The binder covers a largely hydrophobic, helical surface on the mitochondrial ubiquinone biosynthesis protein COQ4 homolog from Leishmania infantum. Leucines and tryptophans make up much of this patch, with positively charged side chains alongside them.

Target sequence: MKNCMMADQRGRSILKHQPVVGDEALEFSRGLAPSTFGFRYAAYMDRNHFLPSGRTAVKHIADPTLAYVMTRYRQCHDFVHIITGCGRSIEEELAVKIFEWKHTGLPLGLLSLLGGAPRLAAAQWAHMRLYWEWASRNAPCSRHGEPAVPMYLNVPWEDMLAKEYDEVVAYTGITPLPQFLEKRQQH

Starting design, a minibinder of 78 residues: MEELKRAIRRAQEKIAEYRNTDDPDERRRIREEIRDEVDDIFDKFFDFLGKHDDLDDSDELKAARRQIIGIVIDAAQM

Predicted starting complex, target first:
Amino acid sequence: MKNCMMADQRGRSILKHQPVVGDEALEFSRGLAPSTFGFRYAAYMDRNHFLPSGRTAVKHIADPTLAYVMTRYRQCHDFVHIITGCGRSIEEELAVKIFEWKHTGLPLGLLSLLGGAPRLAAAQWAHMRLYWEWASRNAPCSRHGEPAVPMYLNVPWEDMLAKEYDEVVAYTGITPLPQFLEKRQQH
Amino acid sequence: MEELKRAIRRAQEKIAEYRNTDDPDERRRIREEIRDEVDDIFDKFFDFLGKHDDLDDSDELKAARRQIIGIVIDAAQM
């Protein structure tokens, strides 16, 4: 993750300045119009009783840069929920894990698909195939120099709280999961 | 199930190849191949589950799941 950030100009700036969306930014976001990215972030955090300070705390990493990368990873995970339109049901959490696998290539989150999923009904397993397809089309970013959606660690989330949700989604180039599923149901 | 088993075997073979390779450039190439095999395993896993309505794991599926867990853990350490 750190090397992917270093390869991009926005990523290098983020590693240098180490921006964090803190509890004050959450309060600011609560006051924004309902159509904004920040308002949706605040609604998600409030609905789940989350605070940025409680979710991004990193302990036991001595290297300050690596500690920051882990903090940013944890915070960006919440932003991924917002742009993908995935809540916190077991299916939606698994959909986000699939998205992160295809976006980052980091395999450890896939254990959730194997360990946490045995209680899903057969119909829910059929939905997992749809989430796999959705992630295959929407999550990959280029790590080999091709033009692509920026790696989400390199997205300037902190600067986009007041932007319209649809504008932030367009910046990422993804189709949120609910919209993807809606198109499939039209057939 | 046979497609899933074949994908699992391919990944296990690539992991073994990685462990027997010292050249950094070859290790990087093999890691990319392992990533591709992991992706194929999960594609086949969900395809199999989507075609079978059983709520309970068969012994064969439980064994496959254990093998996939081992592959994911190994890949995460590379």
């Amino acid at each position: 993750m750190k090397n992917c950030m270093m390869a991009d100009q926005r990523g290098r700036s983020i590693l240098k300045h180490q921006p964090v969306v803190g509890d004050e930014a959450l309060e600011f976001s609560r006051g924004l119009a309902p159509s904004t990215f920040g308002f949706r972030y605040a609604a998600y955090m409030d609905r789940n009783h989350f605070l940025p300070s409680g979710r991004t705390a990193v302990k036991h990493i001595a290297d300050p840069t690596l500690a920051y990368v882990m903090t940013r990873y944890r915070q960006c995970h919440d932003f991924v929920h917002i742009i993908t339109g995935c809540g916190r049901s077991i299916e939606e959490e698994l959909a986000v894990k699939i998205f992160e696998w295809k976006h980052t290539g980091l395999p450890l989150g896939l254990l959730s698909l194997l360990g946490g999923a045995p209680r899903l009904a057969a119909a829910q397993w059929a939905h997992m195939r749809l989430y796999w397809e959705w992630a295959s089309r929407n999550a990959p970013c280029s790590r080999h120099g091709e033009p692509a959606v920026p790696m989400y660690l390199n997205v300037p989330w902190e600067d986009m709280l007041a932007k319209e949700y649809d504008e932030v989604v367009a910046y990422t180039g993804i189709t949120p999961l609910p919209q993807f599923l809606e198109k499939r149901q039209q057939h | 199930m046979e497609e899933l088993k074949r994908a699992i075997r391919r990944a296990q073979e690539k992991i073994a190849e990685y462990r027997n390779t010292d050249d950094p450039d070859e290790r990087r190439r093999i890691r990319e191949e392992i990533r591709d095999e992991v992706d194929d395993i999960f594609d086949k896993f969900f395809d199999f589950l989507g075609k079978h309505d059983d709520l309970d794991d068969s012994d064969e599926l439980k064994a496959a799941r254990r093998q996939i867990i081992g592959i994911v853990i190994d890949a995460a350490q590379m």

The binder lays its second and third helices against the patch. Its second helix runs past target Trp101, Trp132 and Trp125 and forms salt bridges with target Lys102 and Arg129, while its third covers target Pro107, Leu108, Leu111 and Leu114. Nothing here is measured: the structures and the effects on binding are a prediction model's presumably sensible estimates.

All mutations are in the binder. Each variant is made from, and compared with, the best design so far, called the working design.

What happens on changing aspartate 53 to histidine and isoleucine 69 to methionine?

Result: The variant ranks slightly better and becomes the working design. Binder position 53, in a loop, only grazes target Ala122 with either side chain. On the third helix, Ile69 touches target Leu111 and Leu114, whereas Met69 keeps only Leu111. Elsewhere, binder Asp43 gains contact with target Trp132. These contacts do not clearly explain the gain, and neither mutation can take the credit alone.

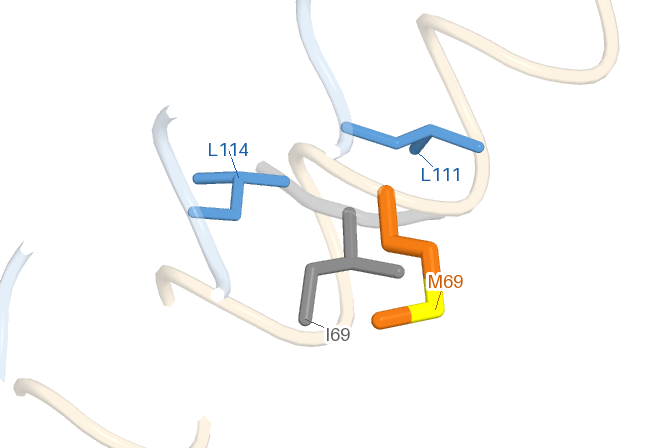
Isoleucine 69 to methionine, with the old side chain in gray, the new one in orange, and target Leu111 and Leu114 in blue. Throughout, dashed lines are the polar contacts of just the one model drawn; the description keeps to bonds found in a majority of the models.

How does the design respond to changing aspartate 43 to valine?

Result: It ranks about the same, so Asp43 stays. This second-helix aspartate forms a salt bridge with target Arg129 and a hydrogen bond to target Trp132. Valine can make neither bond but rests against both residues, so nonpolar contact may roughly repay the lost polar interactions.

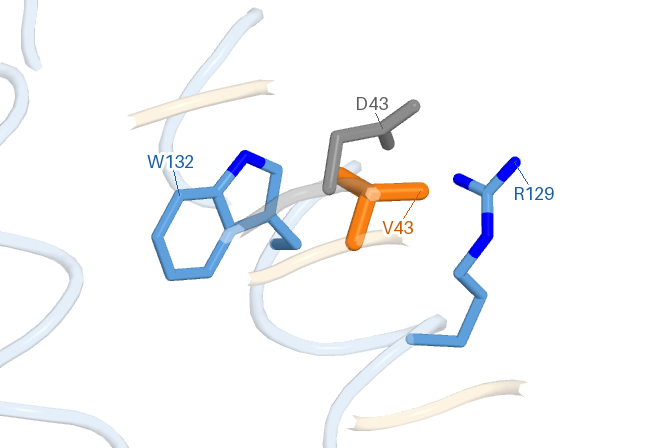
Aspartate 43 to valine, beside target Arg129 and Trp132.

What comes of combining phenylalanine 46 to isoleucine, glycine 50 to alanine and isoleucine 68 to leucine?

Result: The variant is level with the working design in silico and is set aside. On the binder's second helix, Ile46 keeps the phenylalanine's contacts with target Met128 and Trp132, loses Ile98 and Trp125, and adds Arg129. Ala50 brushes target Trp125 and Arg129, where glycine has no steady partner. Position 68, on the third helix, meets target Leu114 either way. A neutral total could conceal opposing effects.

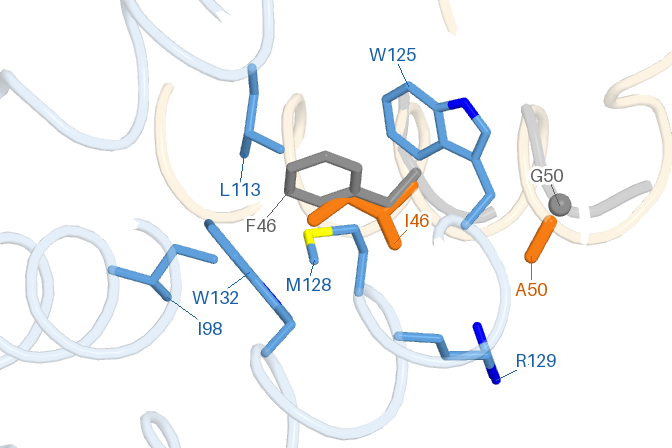
Phenylalanine 46 to isoleucine and glycine 50 to alanine, with target Ile98, Leu113, Trp125, Met128, Arg129 and Trp132.

What does changing valine 72 to tryptophan do?

Result: This is a poorer predicted binder, and Val72 is retained. From the third helix, valine nestles against target Pro107, Leu110 and Leu111. Tryptophan still meets Leu110 but otherwise reaches target Lys97, Ile98 and Trp101, and the binder shifts its pose. Binder Phe42 also loses target Leu110. The indole ring is probably too bulky for the space that valine fills.

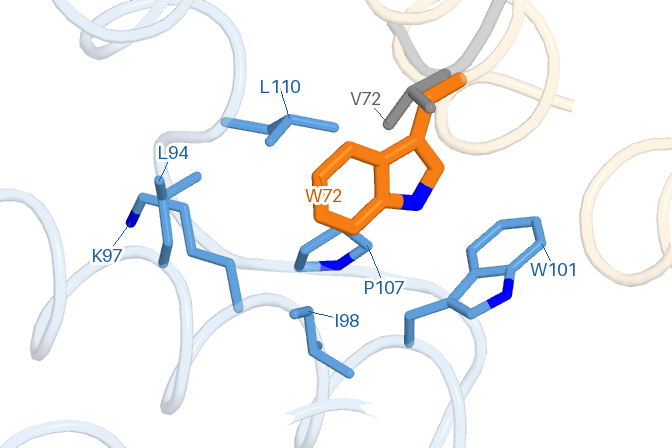
Valine 72 to tryptophan, with the old binder laid onto the new pose, near target Lys97, Ile98, Trp101, Pro107 and Leu110.

How do glycine 50 to alanine, isoleucine 68 to leucine and alanine 75 to leucine fare together?

Result: They outperform the working design in silico, and all three are carried forward. On the binder's third helix, Ala75 reaches only target Pro107, while the longer Leu75 spans Pro107 and Trp101. Ala50 now lies against target Arg129, and Leu68 keeps the contact with target Leu114. Covering more of the tryptophan's nonpolar ring plausibly helps, although this variant alone cannot separate the mutations.

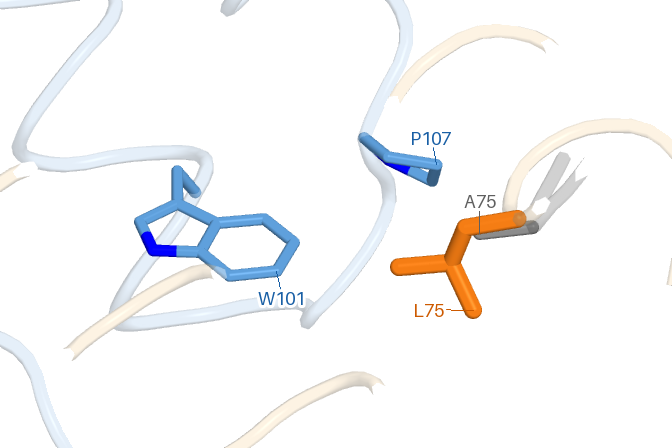
Alanine 75 to leucine, next to target Trp101 and Pro107.

Does changing methionine 69 to valine make a difference?

Result: The ranking hardly moves, and Met69 remains. In this background both side chains touch target Leu111 and Leu114, which suggests that these leucines accept hydrophobic partners of different shapes.

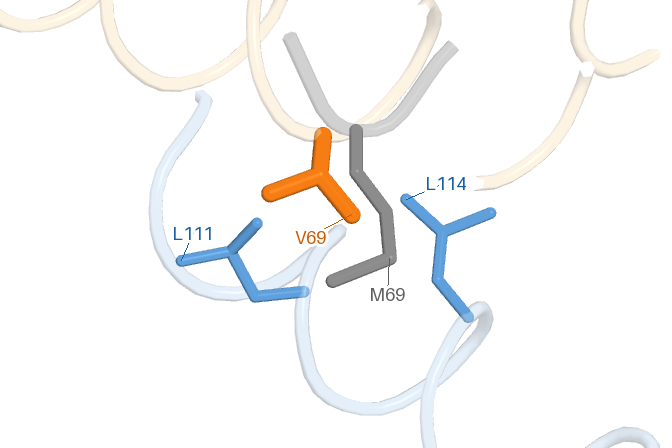
Methionine 69 to valine, with target Leu111 and Leu114.

What follows from changing arginine 31 to leucine and leucine 49 to phenylalanine?

Result: The pair ranks worse and is dropped. Both sit on the binder's second helix, where position 31 has no lasting target contact before or after, and position 49 meets target Trp125 with either side chain. Nearby, binder Asp43 loses its hold on target Trp132, hydrogen bond included, and binder Phe46 loses target Met128. The larger ring may unsettle its neighbours, but an effect of removing Arg31 cannot be excluded.

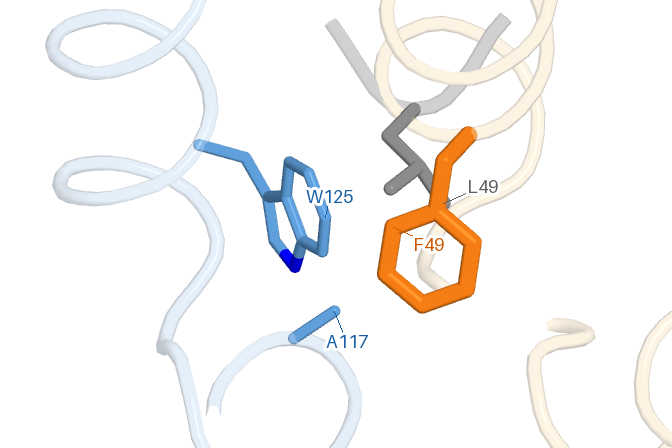
Leucine 49 to phenylalanine, near target Ala117 and Trp125.

What about phenylalanine 46 to isoleucine on its own?

Result: The variant is a better predicted binder and becomes the working design. Ile46 keeps target Trp125, Met128 and Trp132 and trades Leu113 for Arg129, while binder Ala50 gains target Trp125. A compact, branched side chain may fit more easily among these large residues, though the benefit could depend on context, since the earlier combination containing Ile46 is neutral. That combination differs from this design only in having alanine at 75, which points to a real contribution from Leu75 in the predictions.

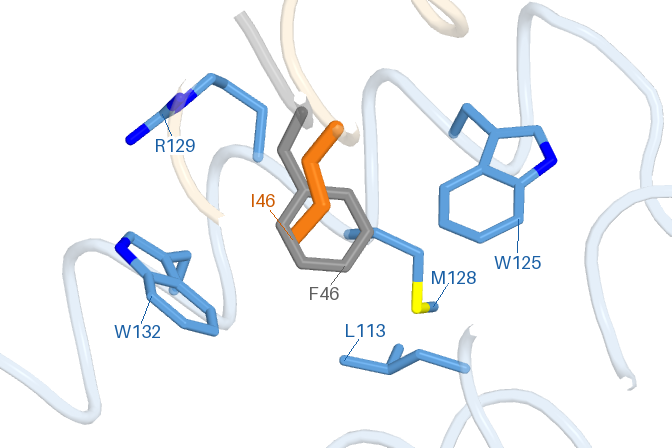
Phenylalanine 46 to isoleucine, among target Leu113, Trp125, Met128, Arg129 and Trp132.

Where does changing aspartate 43 to leucine leave the design?

Result: It ranks slightly better, and Leu43 is kept. The salt bridge to target Arg129 and the hydrogen bond to target Trp132 give way to nonpolar contact with both. Binder Asp39 also settles against Trp132. Leucine's longer reach may cover the indole and the arginine's aliphatic stem a little more fully than valine does, although the two are tested in different backgrounds.

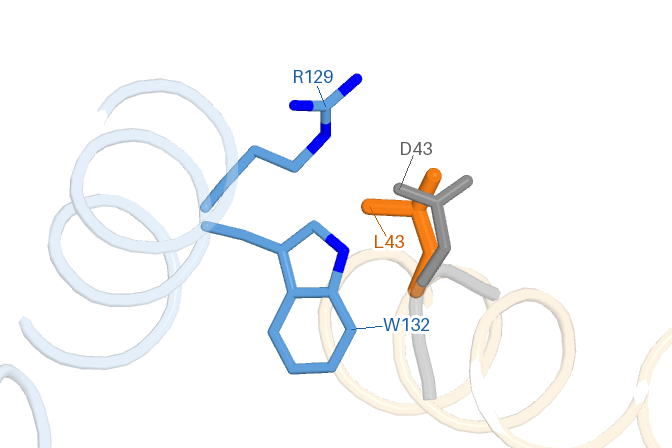
Aspartate 43 to leucine, alongside target Arg129 and Trp132.

What is the effect of arginine 35 to tyrosine together with valine 38 to asparagine?

Result: The variant ranks far worse, and neither mutation is kept. On the binder's second helix, Arg35 lies across target Trp101 and Gly105, and Val38 presses against Trp101. Tyr35 retains only the tryptophan, which Asn38 scarcely reaches. Binder Asp39 loses its hydrogen bond to that ring, and binder Phe42 and Ile46 lose target Leu113 and Trp125, respectively. Poorer coverage of Trp101, with a polar amide replacing a hydrophobic group, is a likely cause, but either mutation could be responsible.

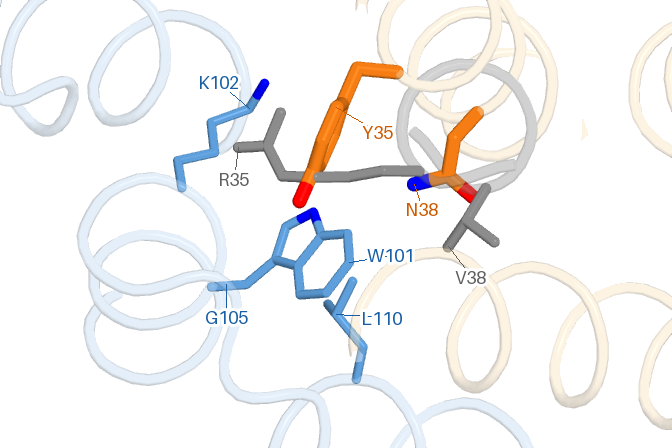
Arginine 35 to tyrosine and valine 38 to asparagine, with target Trp101, Lys102, Gly105 and Leu110.

How does changing alanine 50 to glycine turn out?

Result: Glycine underperforms in silico, so Ala50 stays. Alanine sits snugly against target Trp125 and Ala126, whereas glycine only skims them and Ala122. The missing methyl group and glycine's weaker tendency to form a helix could both matter. The neutral combination that includes Ala50 suggests that its value can be masked by other changes.

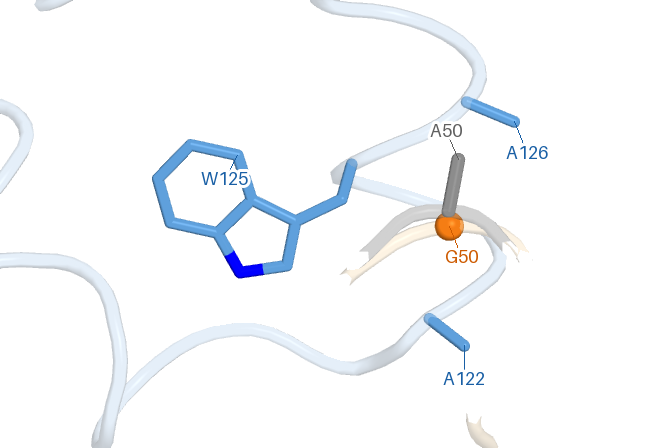
Alanine 50 to glycine, near target Ala122, Trp125 and Ala126.

What happens with leucine 75 to phenylalanine and alanine 76 to serine?

Result: This is a comparable predicted binder, and the working design is unchanged. Binder Phe75 spans target Trp101 and Pro107 as leucine does, and Ser76 takes over alanine's contacts with target Pro107 and Leu108. Keeping a large hydrophobic residue beside a small one seems to preserve the fit.

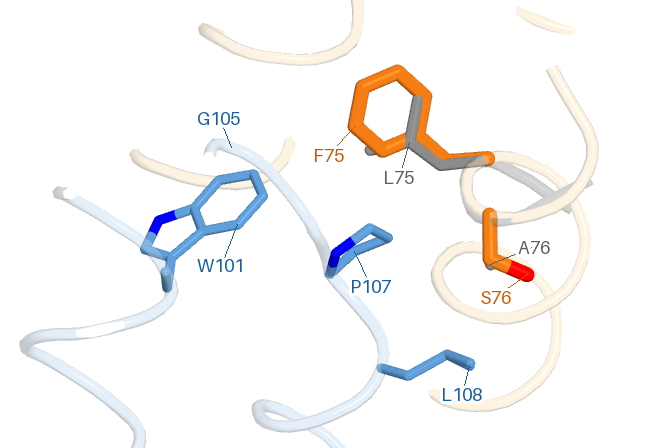
Leucine 75 to phenylalanine and alanine 76 to serine, with target Trp101, Gly105, Pro107 and Leu108.

How does leucine 49 to valine compare?

Result: The two rank about equally, and Leu49 is retained. Valine still reaches target Trp125, although binder Ala50 loses target Ala126. A shorter aliphatic side chain appears sufficient here.

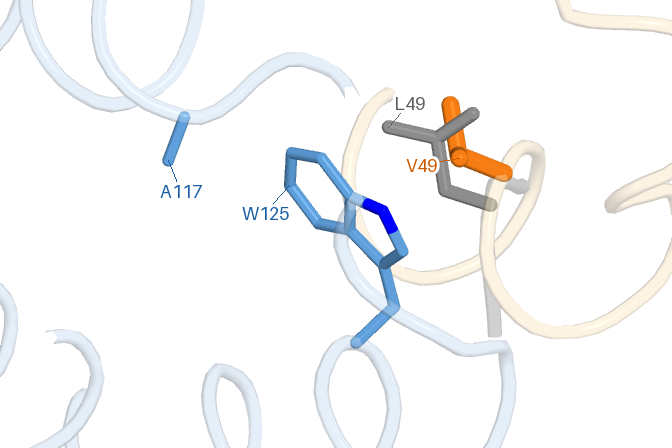
Leucine 49 to valine, beside target Ala117 and Trp125.

What comes of pairing aspartate 39 to glutamate with alanine 50 to glycine?

Result: The combination is a poorer predicted binder and is discarded. On the second helix, Glu39 preserves the salt bridge with target Lys102 but hydrogen bonds to target Trp132 in place of Trp101. Gly50 again makes only faint contact with target Trp125 and Ala126. Because that glycine ranks worse by itself, it may account for the loss, leaving the effect of glutamate unresolved.

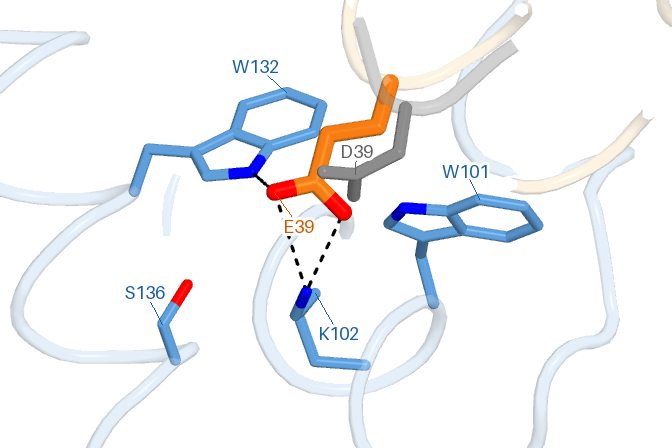
Aspartate 39 to glutamate, among target Trp101, Lys102, Trp132 and Ser136.

What does changing valine 38 to alanine bring?

Result: Performance in silico is about the same, and Val38 stays. Alanine still contacts target Trp101, so valine's full bulk seems unnecessary. Lost bulk at this position is therefore an unlikely explanation for the large drop with Tyr35 and Asn38.

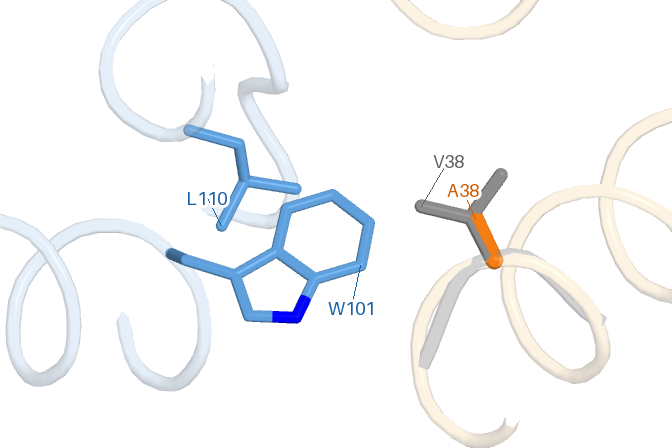
Valine 38 to alanine, next to target Trp101 and Leu110.

The best design overall is the working design reached with aspartate 43 to leucine. It differs from the start by Leu43, Ile46, Ala50, His53, Leu68, Met69 and Leu75. It ranks far better than the starting design, and its interface is predicted with confidence.

Final sequence: MEELKRAIRRAQEKIAEYRNTDDPDERRRIREEIRDEVDDIFLKFIDFLAKHHDLDDSDELKAARRQLMGIVIDLAQM

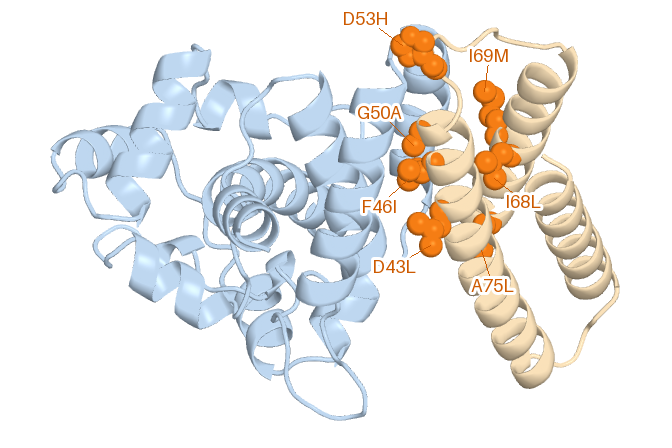
The whole final complex, with the target in pale blue, the binder in pale orange, and the side chains that differ from the start as orange spheres.

Against this target, the predictions favor a closely fitted hydrophobic face spread over two helices. On the binder's second helix, Phe42 links target Leu110, Leu113 and Leu114 to Trp132. The target's Trp125 to Trp132 stretch is suited by isoleucine at binder position 46, alanine at 50, leucine or valine at 49 and, by a slight margin, leucine at 43. Binder Asp39 and Asp47 supply salt bridges to target Lys102 and Arg129, though no variant tests removing those charges.

On the third helix, the predictions favor medium hydrophobic residues at 68 and 69 against the target's leucines, a compact valine at 72, and leucine or phenylalanine at 75 to span target Trp101 and Pro107, with a small neighbour at 76. Binder Arg35 and a small nonpolar residue at 38 complete the cover over Trp101. The predictions disfavor tryptophan at 72 and glycine at 50, as well as Leu31 combined with Phe49 and, most strongly, Tyr35 combined with Asn38.